Side-chain replacements in a minibinder against YwnA

The starting design is a 93-residue helical minibinder modelled against the HTH-type transcriptional regulator YwnA. Every structure and effect on binding here is a prediction, presumably a reasonable one, and none has been measured.

Target sequence: MSVGIHILTVLALKRDEPSTSEFLAQSVNTNPVVIRRLLGTLREAGIVDSRTGVGGGWTLRVEPERITLLDILHALEPREEPFGLHHSKPNPECPCGQHIVSVLCETYEEVRDAKARVLKGITVADITRKILDRIEKDPAASAIASAGC

Starting design: SFNYVSVAMRLVQNDEFISRALSAAKSGATDDQIVLWMEKESYPETHGSADSEEAEKLFDLFDELVPIVKANVGLSDEELKEKLKEFLKEKAQ

Predicted complex (target, then binder):
Amino acid sequence: MSVGIHILTVLALKRDEPSTSEFLAQSVNTNPVVIRRLLGTLREAGIVDSRTGVGGGWTLRVEPERITLLDILHALEPREEPFGLHHSKPNPECPCGQHIVSVLCETYEEVRDAKARVLKGITVADITRKILDRIEKDPAASAIASAGC
Amino acid sequence: SFNYVSVAMRLVQNDEFISRALSAAKSGATDDQIVLWMEKESYPETHGSADSEEAEKLFDLFDELVPIVKANVGLSDEELKEKLKEFLKEKAQ
């Protein structure tokens, strides 16, 4: 998810100027294969577009103000489950064993729902603005900010 | 560098990896969502690595593993683990 947010932030800063997988991989400091796989999934979700040929690359299909962090989570991540709670079924003859999984699942769903509410309220535009504000407040970074991300 | 089949074998032998793969398939995760999760689990070997060819082979292998997981959601964790191990042994040949 964090790499996906990073990619989309760079695309938002570049606006309609296409970015290559290689450029995005340098910004993220990771393998271009990872970047291409993430971009392919984001394209299938309707969040980005690709162009072929000279001057081609990736751009946002959706305005940054309309892309929530929840949209990115749903595109890139499986639904979270209370993983590792129990690979084996708890002892059904123990009162705690009878109910612990359902109680922990309900508790985990409350946490998951709170996370979803927060992420739904944050957009790619919000993240981009926060980054630009920090660049503007950092005198050394302000001298570099005109070079891109 | 790393060997892509050896990395896949390490992941498949991990009980938590198998349990999460089955859970994701049962909960209706898309193939791409499961593949991206598997790729993330390989990051100790693939993140920051210069071996893009081996990483690409590994990710292509995940594209083959996910349909096997989804076709076998009725298996126990141990049964699925053995099925995936057999598939990977064939890939190693």
């Amino acid at each position: 998810m964090s790499v996906g947010i990073h990619i989309l932030t760079v695309l938002a800063l570049k606006r309609d100027e296409p970015s290559t997988s290689e450029f995005l991989a340098q910004s993220v400091n990771t393998n271009p294969v990872v970047i291409r796989r993430l971009l392919g999934t984001l394209r299938e979700a309707g969040i980005v577009d690709s162009r072929t040929g000279v001057g081609g690359g990736w751009t946002l299909r959706v305005e940054p103000e309309r892309i929530t962090l929840l949209d990115i989570l749903h595109a890139l991540e499986p639904r979270e489950e209370p993983f590792g709670l129990h690979h084996s079924k708890p002892n059904p003859e123990c009162p705690c064993g009878q109910h612990i999984v359902s109680v922990l699942c309900e508790t985990y769903e409350e946490v998951r729902d709170a996370k979803a509410r927060v992420l739904k309220g944050i957009t790619v535009a919000d993240i981009t603005r926060k980054i630009l504000d920090r660049i503007e407040k950092d005198p050394a970074a302000s001298a570099i900010a005109s070079a891109g991300c | 560098s790393f060997n892509y089949v050896s990395v896949a074998m390490r992941l498949v032998q991990n009980d938590e990896f198998i349990s999460r793969a089955l859970s994701a398939a049962k909960s209706g995760a898309t193939d791409d969502q499961i593949v991206l999760w598997m790729e993330k689990e390989s990051y100790p070997e693939t993140h920051g690595s210069a071996d893009s060819e081996e990483a690409e082979k590994l990710f292509d292998l995940f594209d083959e593993l996910v349909p096997i997981v989804k076709a076998n959601v009725g298996l126990s964790d141990e049964e699925l683990k053995e099925k995936l191990k057999e598939f990977l042994k064939e890939k190693a040949q």

The binder meets the target mainly through helices 3 and 4. Its Leu36 lies against target Arg37, Leu38, Thr41 and Leu76, while its Phe59 covers target Val33, Val34 and Arg37. Binder Glu39 and Asp63 form salt bridges with that same arginine. To one side, binder Gln33 hydrogen-bonds to the target backbone and joins binder Ala29 and Trp37 around Pro78, in a target loop. On the other, binder His47 and Ser52 hydrogen-bond to target Thr30 and Asn31, respectively.

All replacements are in the binder. Each trial is built on and compared with the baseline, the best design so far.

Trial 1. Glu56→Asp shortens a helix 4 side chain that rests against target Val33. Predicted affinity is lower, and the baseline stays. The variant cannot be placed reliably on the target. Since the charge is unchanged, the reach of glutamate's extra methylene may be what matters.

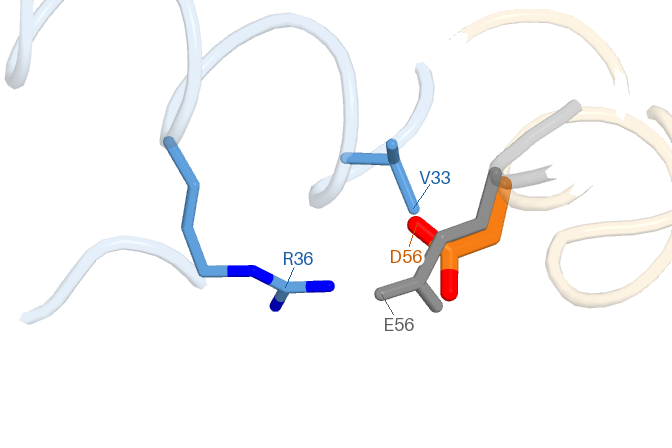
Glu56→Asp near target Val33 and Arg36, with the old side chain gray, the new one orange and target residues blue. These views use one predicted model apiece and draw its polar contacts as dashes; the text counts only contacts that most of the models share.

Trial 2. Ile34→Val trims a helix 3 residue that has no consistent contact with the target. The variant scores above the baseline and takes its place. The valine makes no steady contact either, but binder Asp32 and Val35 now engage target Arg37, while contacts with target Leu76, Thr30 and Asn31 drop away. This suggests an indirect effect on how the helix sits.

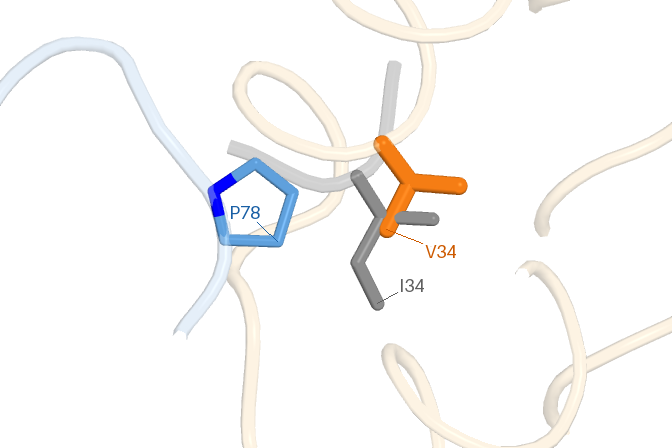
Ile34→Val, shown with target Pro78.

Trial 3. Ala55→Gly removes a helix 4 methyl group that just grazes target Asn31. The predicted loss is large, and alanine stays. No dependable bound arrangement emerges. Glycine may loosen the helix as well as leave a gap at the interface.

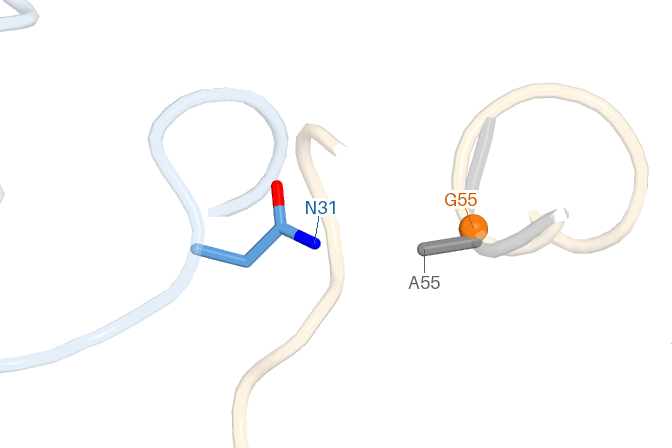
Ala55→Gly overlaid on the baseline pose, beside target Asn31.

Trial 4. Gln33→Met changes the residue that hydrogen-bonds to the backbone of target His74 and Glu77 and lies along Glu77 and Pro78. It scores far below the baseline and is dropped. Its position on the target is uncertain. Methionine cannot reproduce the amide's hydrogen bonds, and its long, flexible chain presumably offers no compensating fit.

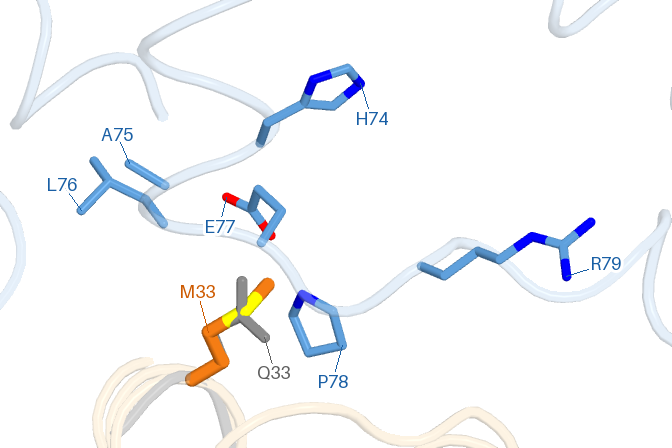
Gln33→Met overlaid on the baseline pose, with target His74 through Arg79.

Trial 5. Lys40→Asn alters a helix 3 residue in marginal contact with target Glu77. The replacement is predicted to be very damaging, so lysine remains. No convincing complex is obtained. Losing a positive charge near the glutamate could contribute, as could asparagine's weaker tendency to form a helix.

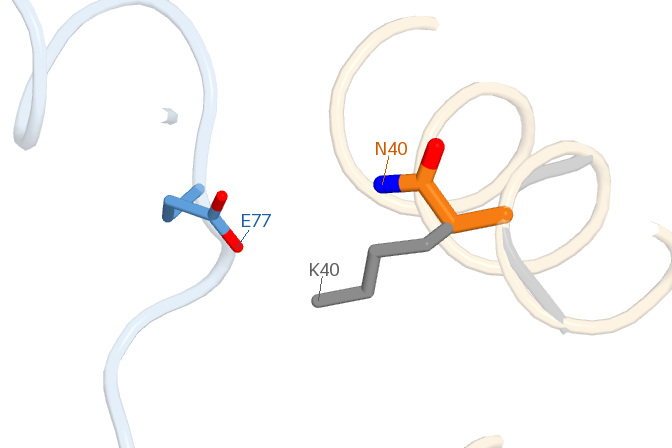
Lys40→Asn overlaid on the baseline pose, near target Glu77.

Trial 6. Gly48→Trp puts an indole ring at a loop position that skims target Asn29 and Thr30. Predicted affinity is much lower, and glycine is retained. The variant has no well-defined placement. The loop may lack room for the ring, or may need a backbone shape that glycine adopts more easily.

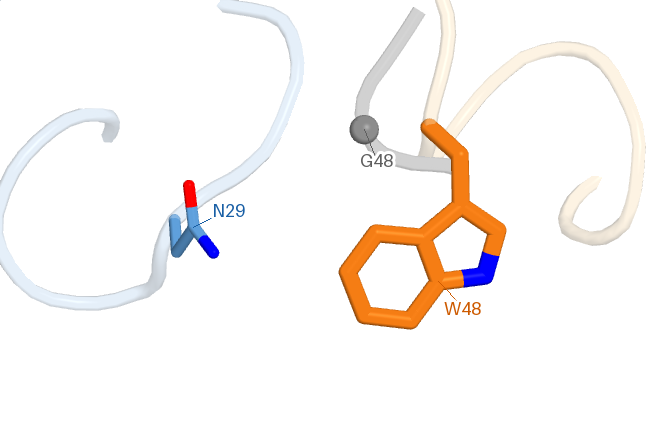
Gly48→Trp beside target Asn29.

Trial 7. Glu39→Tyr exchanges a helix 3 acid, salt-bridged to target Arg37, for an aromatic residue. The result is a predicted gain, and this becomes the baseline. The tyrosine lies against target Val34. Binder Ala55 and Phe59 pick up contacts with target Val33 and Arg37, respectively, and binder Ala50 makes a backbone hydrogen bond to target Asn31, although binder Val35 eases away from the arginine. Covering nonpolar surface is probably worth more than this salt bridge, given that binder Asp32 and Asp63 still pair with the arginine.

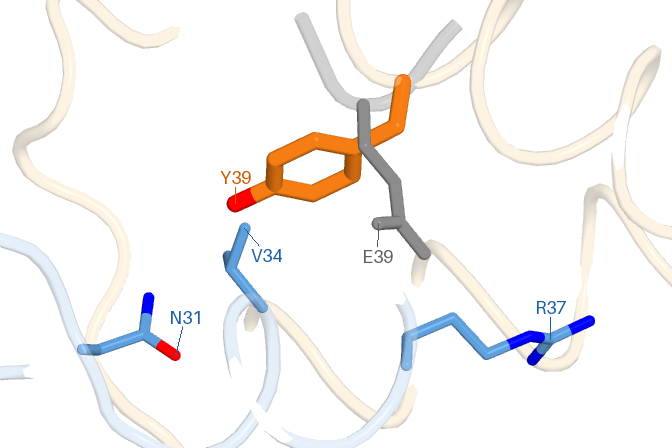
Glu39→Tyr with target Asn31, Val34 and Arg37.

Trial 8. Val35→Arg introduces a long, charged side chain where valine only brushes target Arg37. A large predicted loss follows, leaving the baseline unchanged. The bound arrangement is unresolved, but repulsion and crowding between the two arginines are plausible causes.

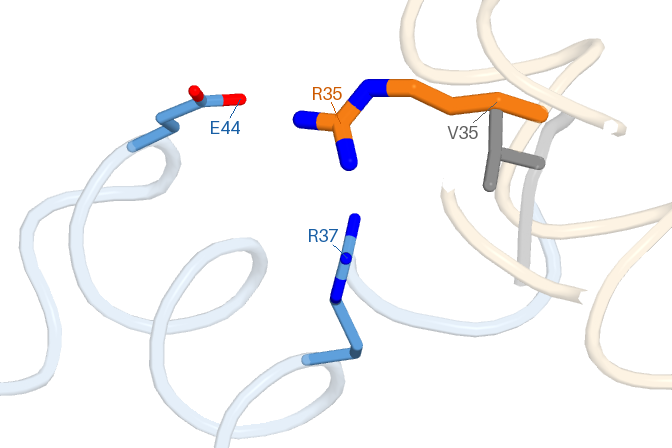
Val35→Arg near target Arg37 and Glu44.

Trial 9. Asp32→Pro replaces an acid that pairs with target Arg37, touches Thr41 and sits near the like charge of Glu44. Predicted affinity is about the same, and the replacement is not adopted. Proline keeps the threonine contact, while binder Asp60 gains a salt bridge to the arginine. That bridge and relief from repulsion may offset the lost pairing, and proline is often accommodated near the start of a helix.

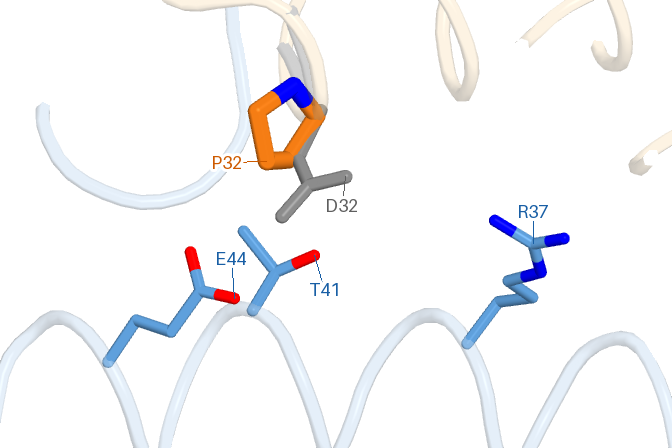
Asp32→Pro with target Arg37, Thr41 and Glu44.

Trial 10. Ser27→Asp adds a negative charge on helix 2, where serine has glancing contact with target Arg79. The variant scores level with the baseline, which stays. Aspartate's contact is just as slight, so the opposite charges seem too loosely associated to help.

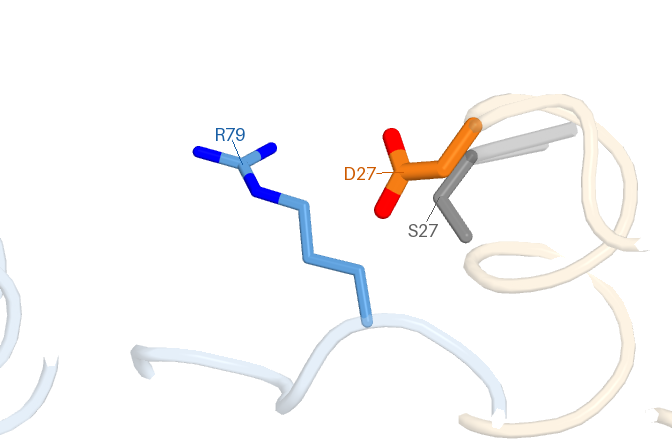
Ser27→Asp beside target Arg79.

Trial 11. Leu36→Asp places an acid where leucine nestles among target Arg37, Leu38 and Thr41. Predicted affinity falls sharply, and leucine is kept. No trustworthy binding geometry is found. The likely cost is lost hydrophobic contact together with a partly buried charge, despite the arginine nearby.

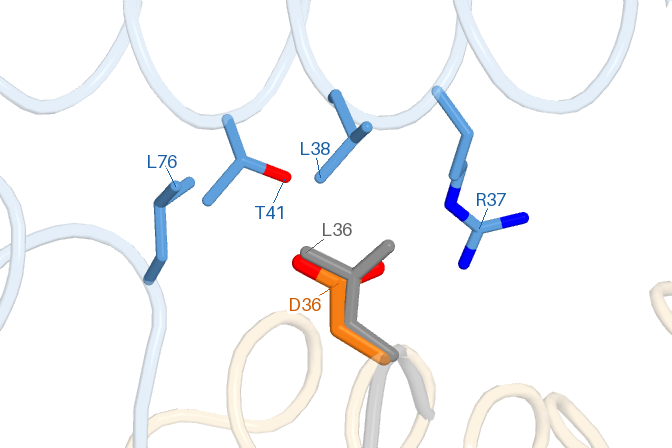
Leu36→Asp overlaid on the baseline pose, with target Arg37, Leu38, Thr41 and Leu76.

Trial 12. Asp15→Asn neutralizes a helix 2 residue with no persistent target contact. It is predicted to be tolerated, without advantage, and is not carried forward. The asparagine also stays out of steady contact. Binder Asp51 and Ser52 gain hydrogen bonds to target Asn31, apparently with little net effect.

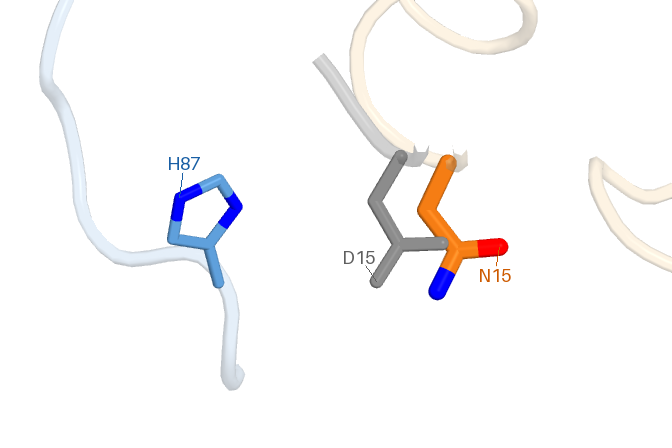
Asp15→Asn, shown with target His87.

Trial 13. Asp51→Leu + Phe59→Glu changes a loop residue at the fringe of target Asn31 and the ring covering target Val33, Val34 and Arg37. The pair scores far below the baseline and is set aside. The leucine reaches target Thr30. The glutamate touches the same three residues as the ring, adding a hydrogen bond to the Val34 backbone and a salt bridge to Arg37, while binder Ala50 and Ala55 lose contacts. The new polar bonds may not repay the cost of putting a charge against two valines, though neither replacement is tested alone.

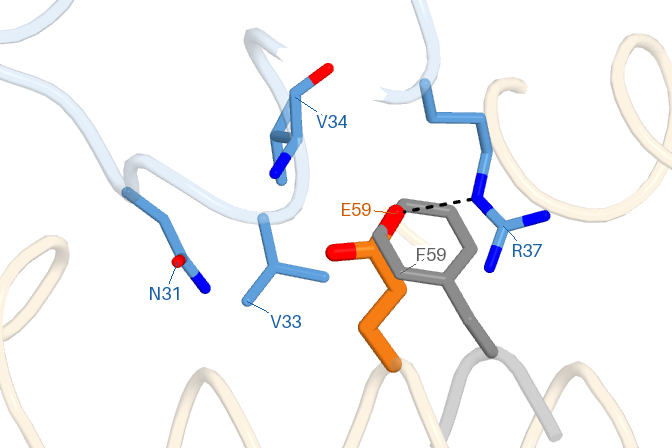
Phe59→Glu with target Asn31, Val33, Val34 and Arg37.

Trial 14. Asp32→Asn + Ala55→Leu neutralizes the acid beside target Arg37, Thr41 and Glu44 and enlarges the residue touching target Val33. Together they are predicted to be advantageous, and both enter the baseline. The asparagine hydrogen-bonds to target Arg37 and keeps the Thr41 contact, and the leucine spans target Asn31 and Val33. Binder Gln33 adds a bond to the backbone of target Ala75, binder Lys40 pairs with target Glu77, and the backbone bond to target Asn31 shifts from binder Ala50 to Ser49. Reduced repulsion and fuller packing could each contribute, but their shares cannot be separated.

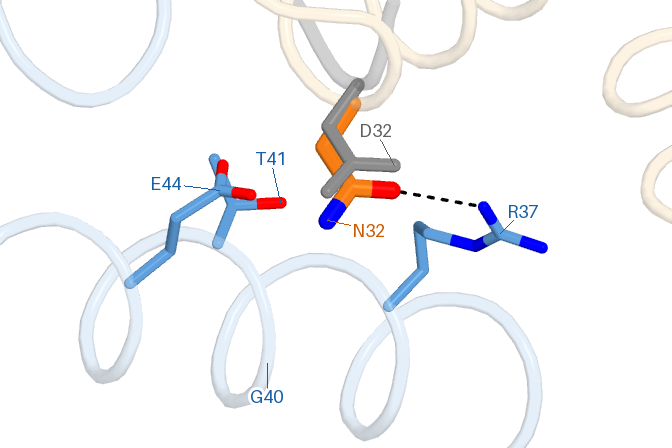
Asp32→Asn with target Arg37, Gly40, Thr41 and Glu44.

Trial 15. Gln33→Asn shortens the side chain now bonded to the backbone of target His74, Ala75 and Glu77. Predicted affinity is much lower, so glutamine stays. Asparagine retains only the contact with target Pro78. Binder Asn32 gains a bond to target Glu44, but it and binder Leu36 lose contact with target Thr41. The shorter amide probably cannot reach the backbone, and offers little packing in exchange.

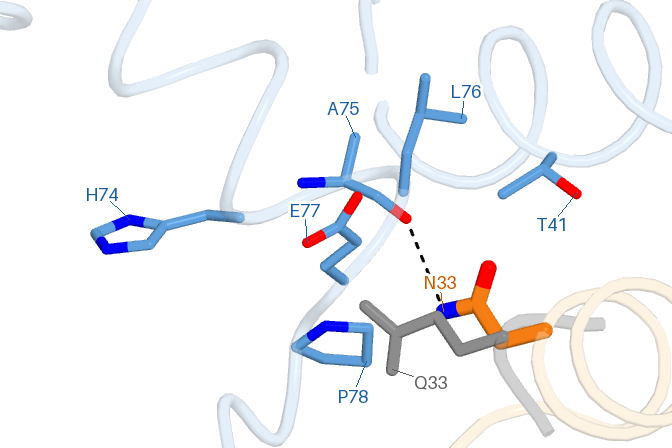
Gln33→Asn with target Thr41 and His74 through Pro78.

Trial 16. Gln33→Val + Asp63→Gln replaces that same backbone-bonding glutamine and a helix 4 acid paired with target Arg37. There is no clear predicted gain or loss, and the baseline holds. Valine fits against target Leu76, Glu77 and Pro78. Binder Gln63 hydrogen-bonds to the arginine, binder Asp60 supplies a salt bridge to it, and binder Asn32 switches its bond to target Glu44. Compact nonpolar packing may substitute for the backbone bonds, although compensation by the second replacement is also possible.

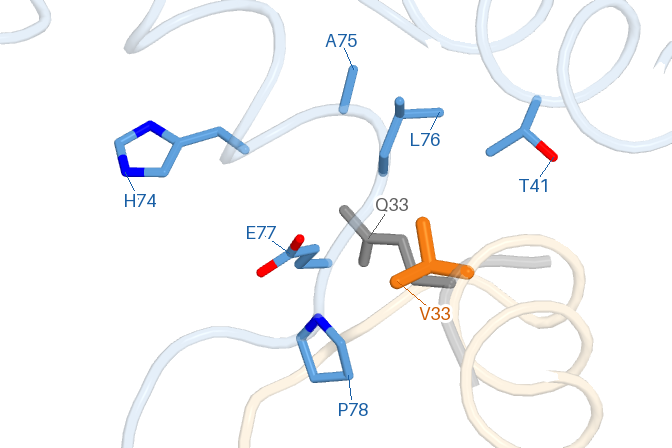
Gln33→Val with target Thr41 and His74 through Pro78.

Trial 17. Asn32→Asp + Gln33→Glu turns two amides into acids, the first bonded to target Arg37 and the second to the backbone of target His74, Ala75 and Glu77. The combination is predicted to be strongly damaging and is not kept. Aspartate regains the salt bridge but again lies near target Glu44, and glutamate keeps only the contact with target Pro78. A carboxylate cannot donate hydrogen bonds to backbone carbonyls, which may explain part of the loss, but the two effects are not isolated.

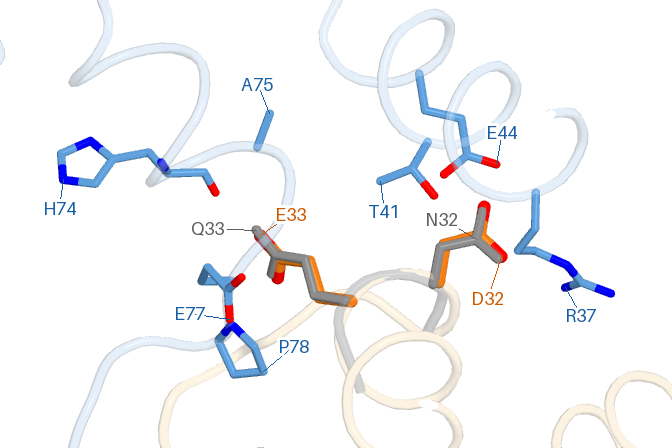
Asn32→Asp + Gln33→Glu with target Arg37, Thr41, Glu44, His74, Ala75, Glu77 and Pro78.

The best design overall is the one from trial 14, carrying Asp32→Asn + Ile34→Val + Glu39→Tyr + Ala55→Leu. Its predicted affinity is far higher than that of the starting design, and its interface is modelled with confidence.

Final design: SFNYVSVAMRLVQNDEFISRALSAAKSGATDNQVVLWMYKESYPETHGSADSEELEKLFDLFDELVPIVKANVGLSDEELKEKLKEFLKEKAQ

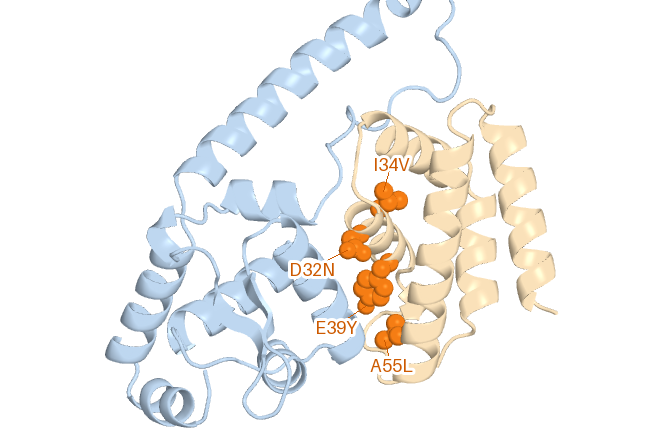
The whole final complex, with the target pale blue, the binder pale orange and side chains that differ from the start as orange spheres.

Against this target, the predictions favor nonpolar cover for the helical surface from target Val33 to Thr41. Binder Leu36 sits at the center, with aromatic rings at binder positions 39 and 59 over target Val34. Leucine at binder position 55 extends this cover, though it is tested only in a pair. Valine is preferred to isoleucine at binder position 34, apparently for indirect reasons.

At binder position 33, the predictions favor glutamine, whose amide reaches the target backbone between His74 and Glu77. Valine is tolerated there alongside Asp63→Gln, whereas methionine and asparagine fare poorly, as does glutamate alongside Asn32→Asp. Around the core, the best design pairs binder Lys40 with target Glu77, binder Glu56 with target Arg36, and binder Asp63 with target Arg37. Binder position 32, which lies between opposite target charges, can be neutral.

The predictions disfavor acids in the nonpolar center (binder position 36 and probably 59), arginine at binder position 35, shorter side chains at 40 and 56, glycine at 55 and a bulky ring at 48. Extra polar contacts do not by themselves bring a predicted gain.